# Designing a Minibinder Against SdhE

## The target and its site

The target is the FAD assembly factor SdhE from Sulfuricella, possibly only one domain of it. SdhE proteins help attach the FAD cofactor to succinate dehydrogenase.

Target sequence: MISEEENSVGDLTPCPSPLTHHSRIRWDCRRGMLELDIVLARFMEQNFERLTQQEVEAFKELLAYSDPDLWGLLQSTDTGVDDNVRKVLLLLRQY

The site combines helix residues, among them Arg26, Trp27, Leu34, Asp37, Ile38, Ala41, Arg42, Met44 and Glu45, with a loop that includes Arg30, Arg31 and Gly32. It therefore offers greasy surface, one large aromatic ring and charges of both signs.

The binder is a 91-residue helical minibinder. Its helix 1 and helix 2 face the target.

Starting binder sequence: SERERLANYFIETAQYGFDELEEPEAAMFYLERAKEVSGFSLEEIKRLMRERVERLRREGASERSIRRMEALLENFGKGHSYENLRKVLAQ

Co-folded model of the target and the binder:
Amino acid sequence: MISEEENSVGDLTPCPSPLTHHSRIRWDCRRGMLELDIVLARFMEQNFERLTQQEVEAFKELLAYSDPDLWGLLQSTDTGVDDNVRKVLLLLRQY
Amino acid sequence: SERERLANYFIETAQYGFDELEEPEAAMFYLERAKEVSGFSLEEIKRLMRERVERLRREGASERSIRRMEALLENFGKGHSYENLRKVLAQ
Repeated sequence: MISEEENSVGDLTPCPSPLTHHSRIRWDCRRGMLELDIVLARFMEQNFERLTQQEVEAFKELLAYSDPDLWGLLQSTDTGVDDNVRKVLLLLRQY
Repeated sequence: SERERLANYFIETAQYGFDELEEPEAAMFYLERAKEVSGFSLEEIKRLMRERVERLRREGASERSIRRMEALLENFGKGHSYENLRKVLAQ
């Protein structure tokens, strides 16, 4: 059975606007470390709007980490992490 | 420039926090971050904040939102700014 097409009509199903959603996530990116604030700001400006929904959820999981734990993840090699988390970590590490 | 983009990122975040969330202390934190990450002077950050006010006017933002952004501009860099900002929120 073929499921209903998601893009059938010209208007999309209402979602929180990208600006409102983006601004709320920017607010939730506040850290106690300046270095993390810079990394997160660059990521939000350069990558956030191109993330899939699964990647957005992975990013939100990373925001639940403490500053030392998140910093440690950014400095380490990825092992045992979900593909979406791995992709987000790679984007966060860009220079 | 990237410095200007980073400063504007945090100014926009401060605006959201003050206008939408009514959190003046955290909003001022973000304005300080704008200054810190950019390396811009207080005067340069205030210039960017004035440009934000002008953009809000051009875009037809509510008078409430414009007044709130103006209050952030007026009080950034001053002592006792939280009391003044809370008064604006009570209006």

No laboratory measurements inform these notes: every structure and every binding outcome is a computational prediction. Each trial is compared with the working design, the best version so far.

## Helix 1 and the start of helix 2

Trial 1. Introducing Tyr9→Phe and Arg33→His into the binder is predicted to lower its affinity for the target by a wide margin. In the working design, the binder's Tyr9 (helix 1) lies against the target's Arg26, Ala41, Met44 and Glu45, while its Arg33 (helix 2) forms a salt bridge with the target's Asp37. The variant's modelled placement is too uncertain to read new contacts. Histidine's weaker positive charge may serve Asp37 less well, but the two replacements cannot be separated. The working design stands.

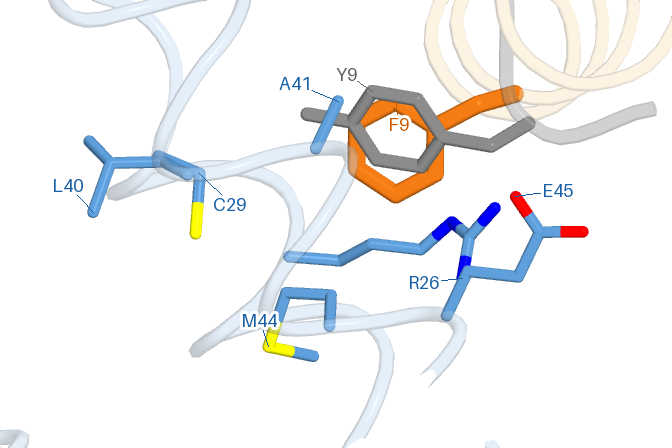
Tyr9→Phe, with the old side chain gray, the new one orange and target residues including Arg26, Ala41, Met44 and Glu45 blue. Here and below, any dashes link polar atoms that lie close in one sampled model; the text follows the consensus of the predictions, so the two can differ.

Trial 2. Here is the call for Glu12→Asp and Ala26→Asn: predicted binding is down. The binder's Glu12 (helix 1) pairs with the target's Arg26, and its Ala26, at the start of helix 2, rests on the target's Trp27. The new arrangement is not modelled reliably. Aspartate keeps the charge on a shorter side chain, and asparagine puts a polar group beside an aromatic ring; either could plausibly hurt. Neither is carried forward.

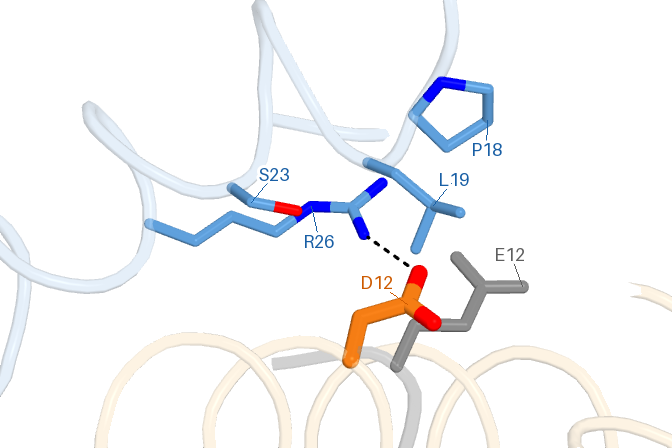
Glu12→Asp, shown near the target's Leu19, Ser23 and Arg26.

## The first turns of helix 1

Trial 3. The complex formed by the target and the binder bearing Arg5→Met is likely much tighter than with the working design, by prediction. The binder's Arg5 (helix 1) makes only slight contact with the target's Glu45 and Gln46; Met5 settles against Glu45. The pose moves as well: the binder's Thr13 gains contact with the target's Arg30, while its Glu23 and Tyr30 lose contact with Trp27. A flexible, nonpolar side chain probably covers this edge better. Met5 enters the working design.

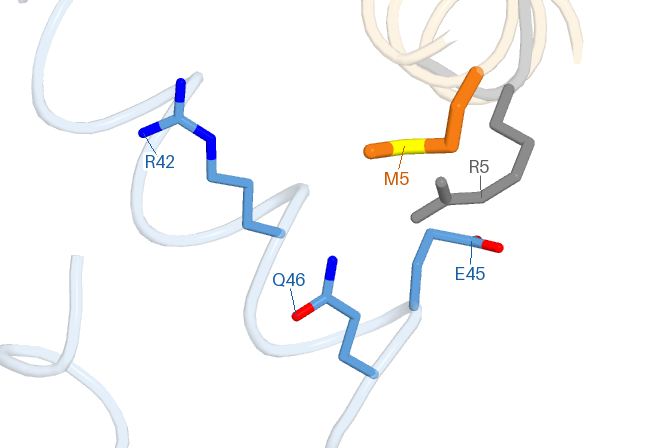
Arg5→Met, shown beside the target's Arg42, Glu45 and Gln46.

Trial 4. Modeling suggests that, upon Met5→Asp, the binder loses affinity for the target. The aspartate keeps no lasting contact, where Met5 had rested on the target's Glu45. The shifted pose restores contacts from the binder's Glu23 to Trp27 and Phe29 to Arg30, yet these do not rescue the prediction. Placing a negative charge near Glu45 is a likely cost. Met5 stays.

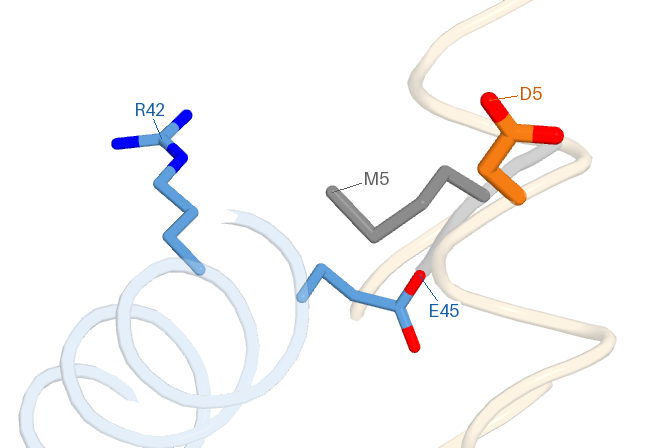
Met5→Asp, shown beside the target's Arg42 and Glu45.

Trial 5. Introducing Phe10→Tyr and Gly17→Phe into the binder is predicted to lower its affinity for the target greatly. Both positions are on helix 1: the binder's Phe10 covers the target's Asp37 and Ala41, and its Gly17 just reaches Trp27. The variant's pose is unreliable, so its contacts say little. A large ring in place of glycine may crowd the helix, though the added hydroxyl at position 10 is equally suspect here. The working design is unchanged.

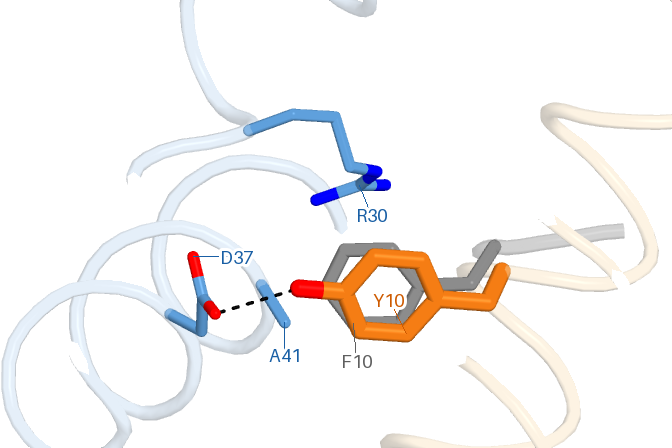
Phe10→Tyr, shown with the target's Arg30, Asp37 and Ala41.

Trial 6. Here is the call for Glu2→Lys: predicted binding is sharply down. The binder's Glu2, near the start of helix 1, forms a salt bridge with the target's Arg42. Lysine reverses the charge, so attraction probably becomes repulsion, although the new pose cannot be trusted in detail. Glu2 is kept.

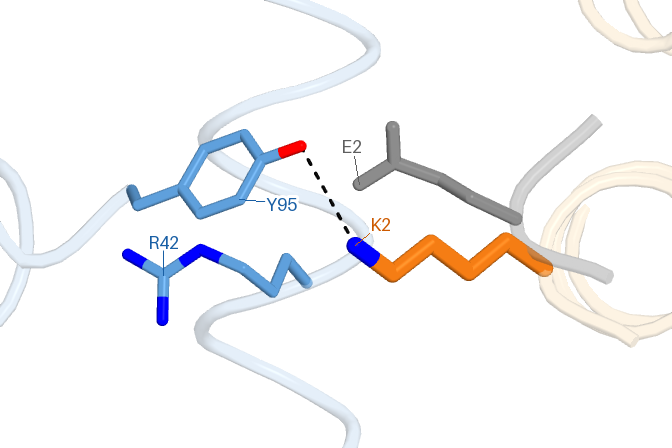
Glu2→Lys, shown with the target's Arg42 and Tyr95.

## Around Trp27, Arg30 and Asp37

Trial 7. The complex formed by the target and the binder bearing Tyr16→Leu and Arg33→Glu is likely far looser than with the working design, by prediction. The binder's Tyr16 (helix 1) spans the target's Ser23, Arg24 and Trp27; Leu16 only grazes Ser23. The binder's Arg33 (helix 2) pairs with Asp37 and hydrogen-bonds to the backbone of Arg31; Glu33 still lies on Leu34 and Asp37, but now like charges face each other. Lost aromatic cover and charge repulsion are both plausible causes, and the pair cannot be untangled. Neither is adopted.

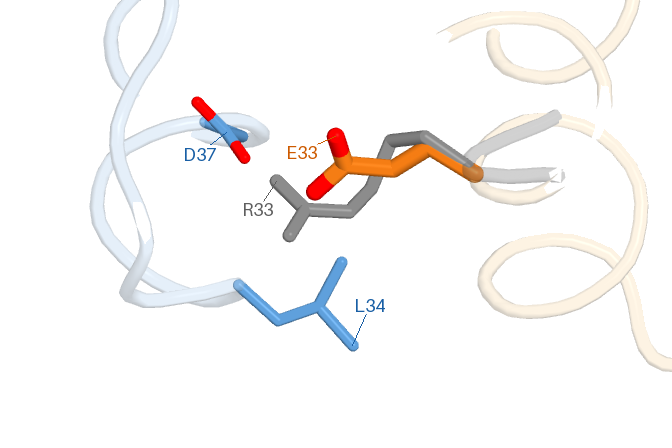
Arg33→Glu, with the old binder laid onto the new pose, near the target's Leu34 and Asp37.

Trial 8. Modeling suggests that, upon Ala26→Gly and Tyr30→Phe, the binder gains a great deal of affinity for the target. Both positions are on helix 2. Gly26 touches the target's Trp27 and Arg30 only lightly, whereas Ala26 had rested on Trp27. Phe30 covers both Trp27 and Arg30, where Tyr30 had lain against Arg30 alone. In the shifted pose, the binder's Glu23 and Phe29 regain contact with Trp27 and Arg30 respectively. The smaller glycine may make room for this arrangement, but the gain belongs to the pair. Both join the working design.

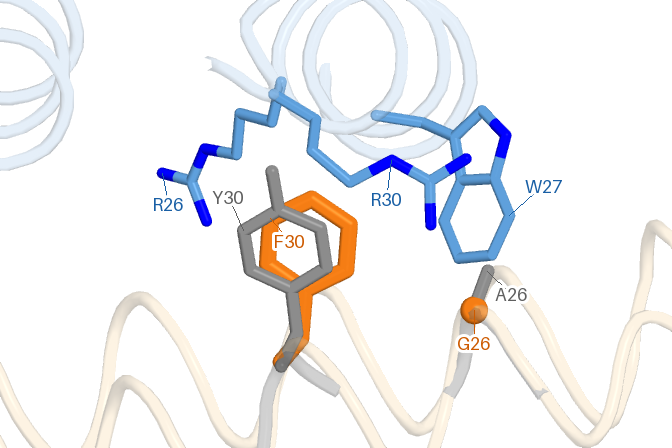
Ala26→Gly and Tyr30→Phe, with the old binder laid onto the new pose, near the target's Arg26, Trp27 and Arg30.

Trial 9. Introducing Glu12→Asp and Glu36→Phe into the binder is predicted to lower its affinity for the target. Asp12 (helix 1) keeps the salt bridge with the target's Arg26 and even escapes the like charge of Glu45. Phe36 (helix 2) finds no stable partner, where the binder's Glu36 had lightly met Leu34. An exposed greasy ring may be a burden, but the contacts do not settle which replacement costs more. The working design holds.

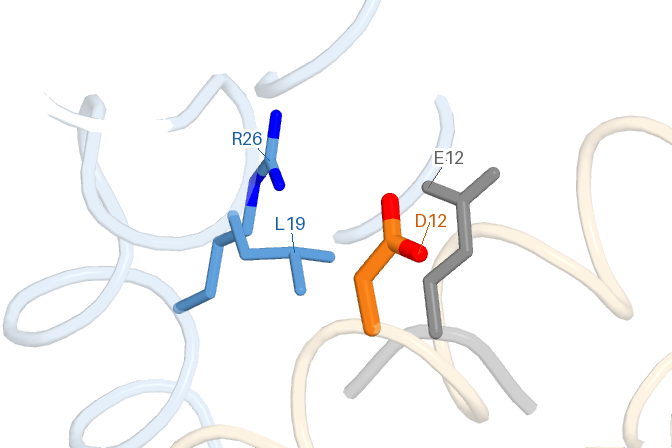
Glu12→Asp, shown near the target's Leu19 and Arg26.

Trial 10. Here is the call for Glu23→Trp and Phe29→Asn: predicted binding is far down. The binder's Glu23, in the loop between helices 1 and 2, lies on the target's Trp27, and its Phe29 (helix 2) lies on Arg30. The new pose is not dependable. Asparagine offers less surface than phenylalanine to cover Arg30, a possible reason, while bulky Trp23 may also disturb the loop. Both are set aside.

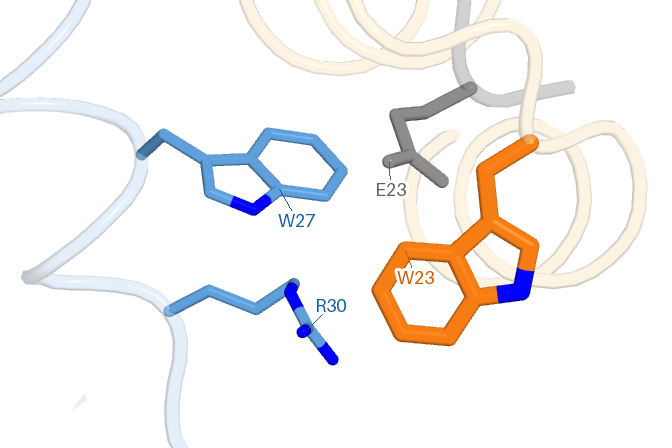
Glu23→Trp, shown with the target's Trp27 and Arg30.

Trial 11. The complex formed by the target and the binder bearing Thr13→Val and Phe30→Asn is likely no different from the working design, by prediction. Val13 (helix 1) keeps Thr13's contacts with the target's Arg26 and Trp27. Asn30 (helix 2) loses most of Phe30's cover over Trp27 and Arg30, but the binder's Arg33 gains a hydrogen bond to the backbone of Gly32. That gain may offset the loss. Neither replacement is carried forward.

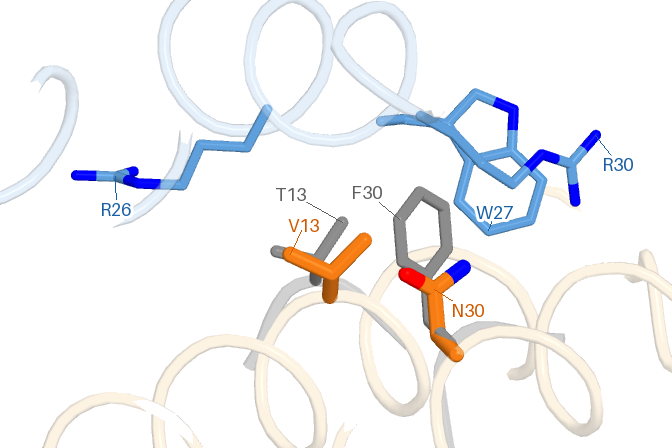
Thr13→Val and Phe30→Asn, shown with the target's Arg26, Trp27 and Arg30.

Trial 12. Modeling suggests that, upon Phe10→Tyr alone, the binder loses much of its affinity for the target. Tyr10 (helix 1) gains a hydrogen bond to the backbone of the target's Asp37 but gives up Phe10's packing on Asp37 and Ala41, and the pose shifts. The polar hydroxyl probably suits this greasy contact poorly. Phe10 remains.

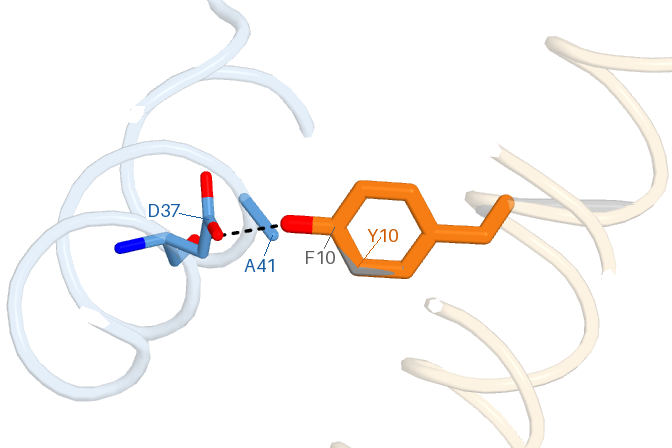
Phe10→Tyr, with the old binder laid onto the new pose, near the target's Asp37 and Ala41.

## The later turns of helix 2, and helix 4

Trial 13. Introducing Glu36→Asp into the binder is predicted to keep its affinity for the target about the same. Asp36 (helix 2) sits more firmly on the target's Leu34 than Glu36 does. The charge is unchanged, which may be why little else changes. The working design keeps Glu36.

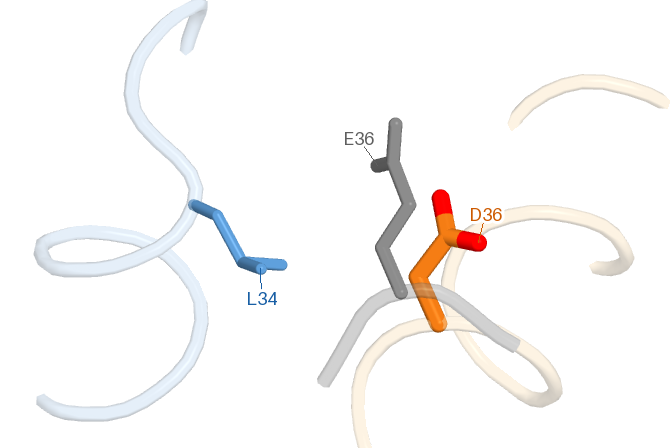
Glu36→Asp, shown beside the target's Leu34.

Trial 14. Here is the call for Glu36→Tyr: predicted binding is down. Tyr36 does gain packing on the target's Leu34, but the pose shifts. The contacts alone do not explain the loss; a bulky ring may simply fit poorly here. Glu36 stays.

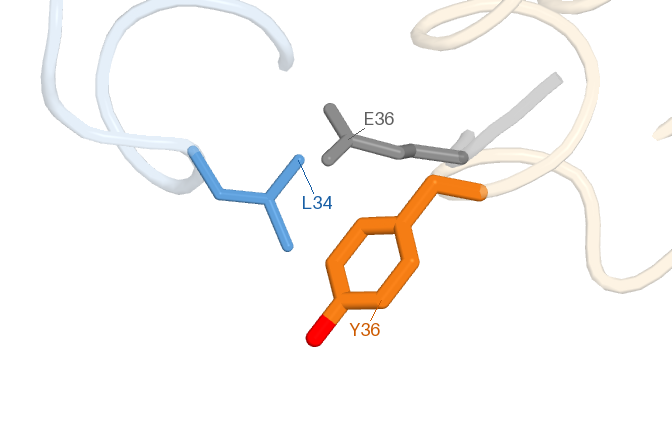
Glu36→Tyr, shown beside the target's Leu34.

Trial 15. The complex formed by the target and the binder bearing Gly17→Glu and Arg33→Val is likely far looser than with the working design, by prediction. The binder's Gly17 (helix 1) just meets the target's Trp27, while its Arg33 (helix 2) bridges to Asp37 and bonds to the backbone of Arg31. The variant's pose is unreliable. Uncharged valine cannot replace the salt bridge, a likely cost, though Glu17 may contribute. Both are dropped.

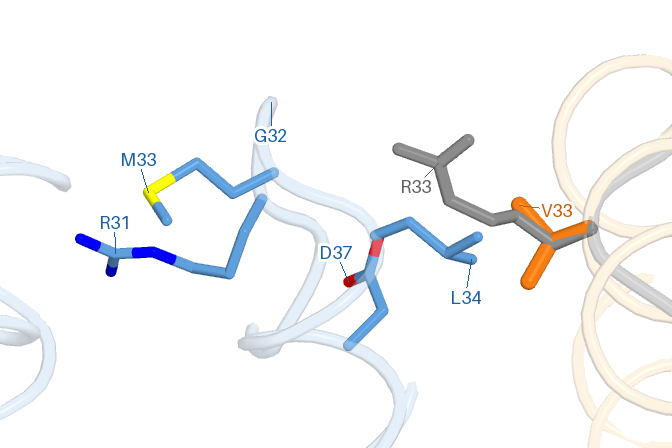
Arg33→Val, with the variant laid onto the earlier design's pose, near the target's Arg31, Leu34 and Asp37.

Trial 16. Modeling suggests that, upon Val37→Ala and Glu63→Met, the binder gains affinity for the target. Ala37 (helix 2) still rests on the target's Ile38, as Val37 did. Position 63, on helix 4, has no lasting target contact before or after. The pose shifts, but the contacts do not explain the gain or divide it between the two. Both enter the working design.

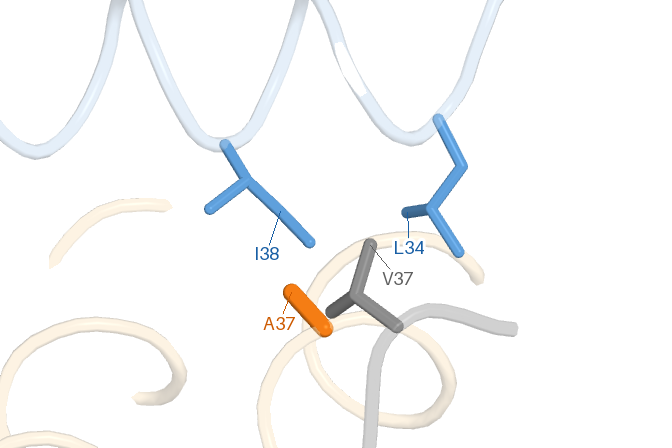
Val37→Ala, shown with the target's Leu34 and Ile38.

Trial 17. Introducing Phe30→Tyr and Leu73→Ala into the binder is predicted to keep its affinity for the target about the same. Tyr30 (helix 2) still covers the target's Trp27 and Arg30 and adds hydrogen bonds to the backbones of Arg26, Trp27 and Arg30. Position 73, on helix 4, meets no target residue in either version. The extra bonds bring no predicted net gain, perhaps because the hydroxyl must give up water to form them. Phe30 and Leu73 remain.

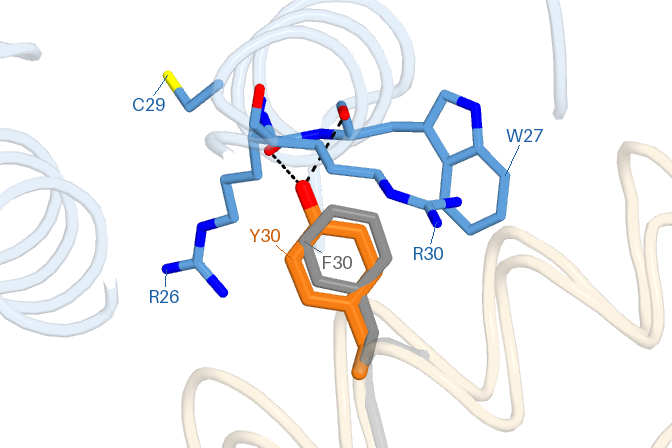
Phe30→Tyr, shown with the target's Arg26, Trp27 and Arg30.

## The final complex

The best design is the one reached in Trial 16. It carries Met5, Gly26, Phe30, Ala37 and Met63, and is predicted to bind far more tightly than the start, through a confidently modelled interface.

Final binder sequence: SEREMLANYFIETAQYGFDELEEPEGAMFFLERAKEASGFSLEEIKRLMRERVERLRREGASMRSIRRMEALLENFGKGHSYENLRKVLAQ

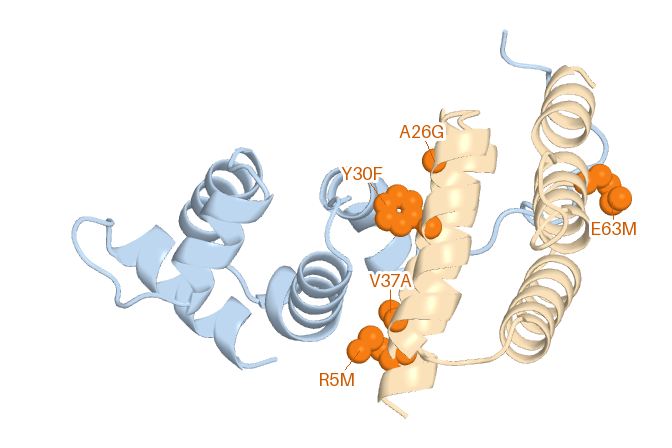
The whole final complex, with the target pale blue, the binder pale orange and the side chains that differ from the start as orange spheres.

## What this target wants from a binder

The predictions favor charges matched to the target: a negative residue at binder position 2 for Arg42, and arginine at 33 for Asp37. Every replacement of Arg33 falls far behind, though always in company. Glutamate at 12 suits Arg26; aspartate there appears only in losing pairs.

Phenylalanine at 10 is the clearest aromatic need, since tyrosine fares far worse in the predictions even alone. Tyr9, Tyr16 and Phe29 also look worth keeping, on evidence from paired replacements. Position 30 is more forgiving: phenylalanine, tyrosine and asparagine all appear in designs of similar predicted strength.

Near Glu45, position 5 favors nonpolar methionine over arginine or aspartate. Small residues seem to suit 17, 26 and 37, though no trial isolates them. At 36, a short acidic side chain is preferable to a large ring. Above all, the predictions favor keeping like charges apart, and they show that an added contact or hydrogen bond does not always bring a predicted gain in affinity.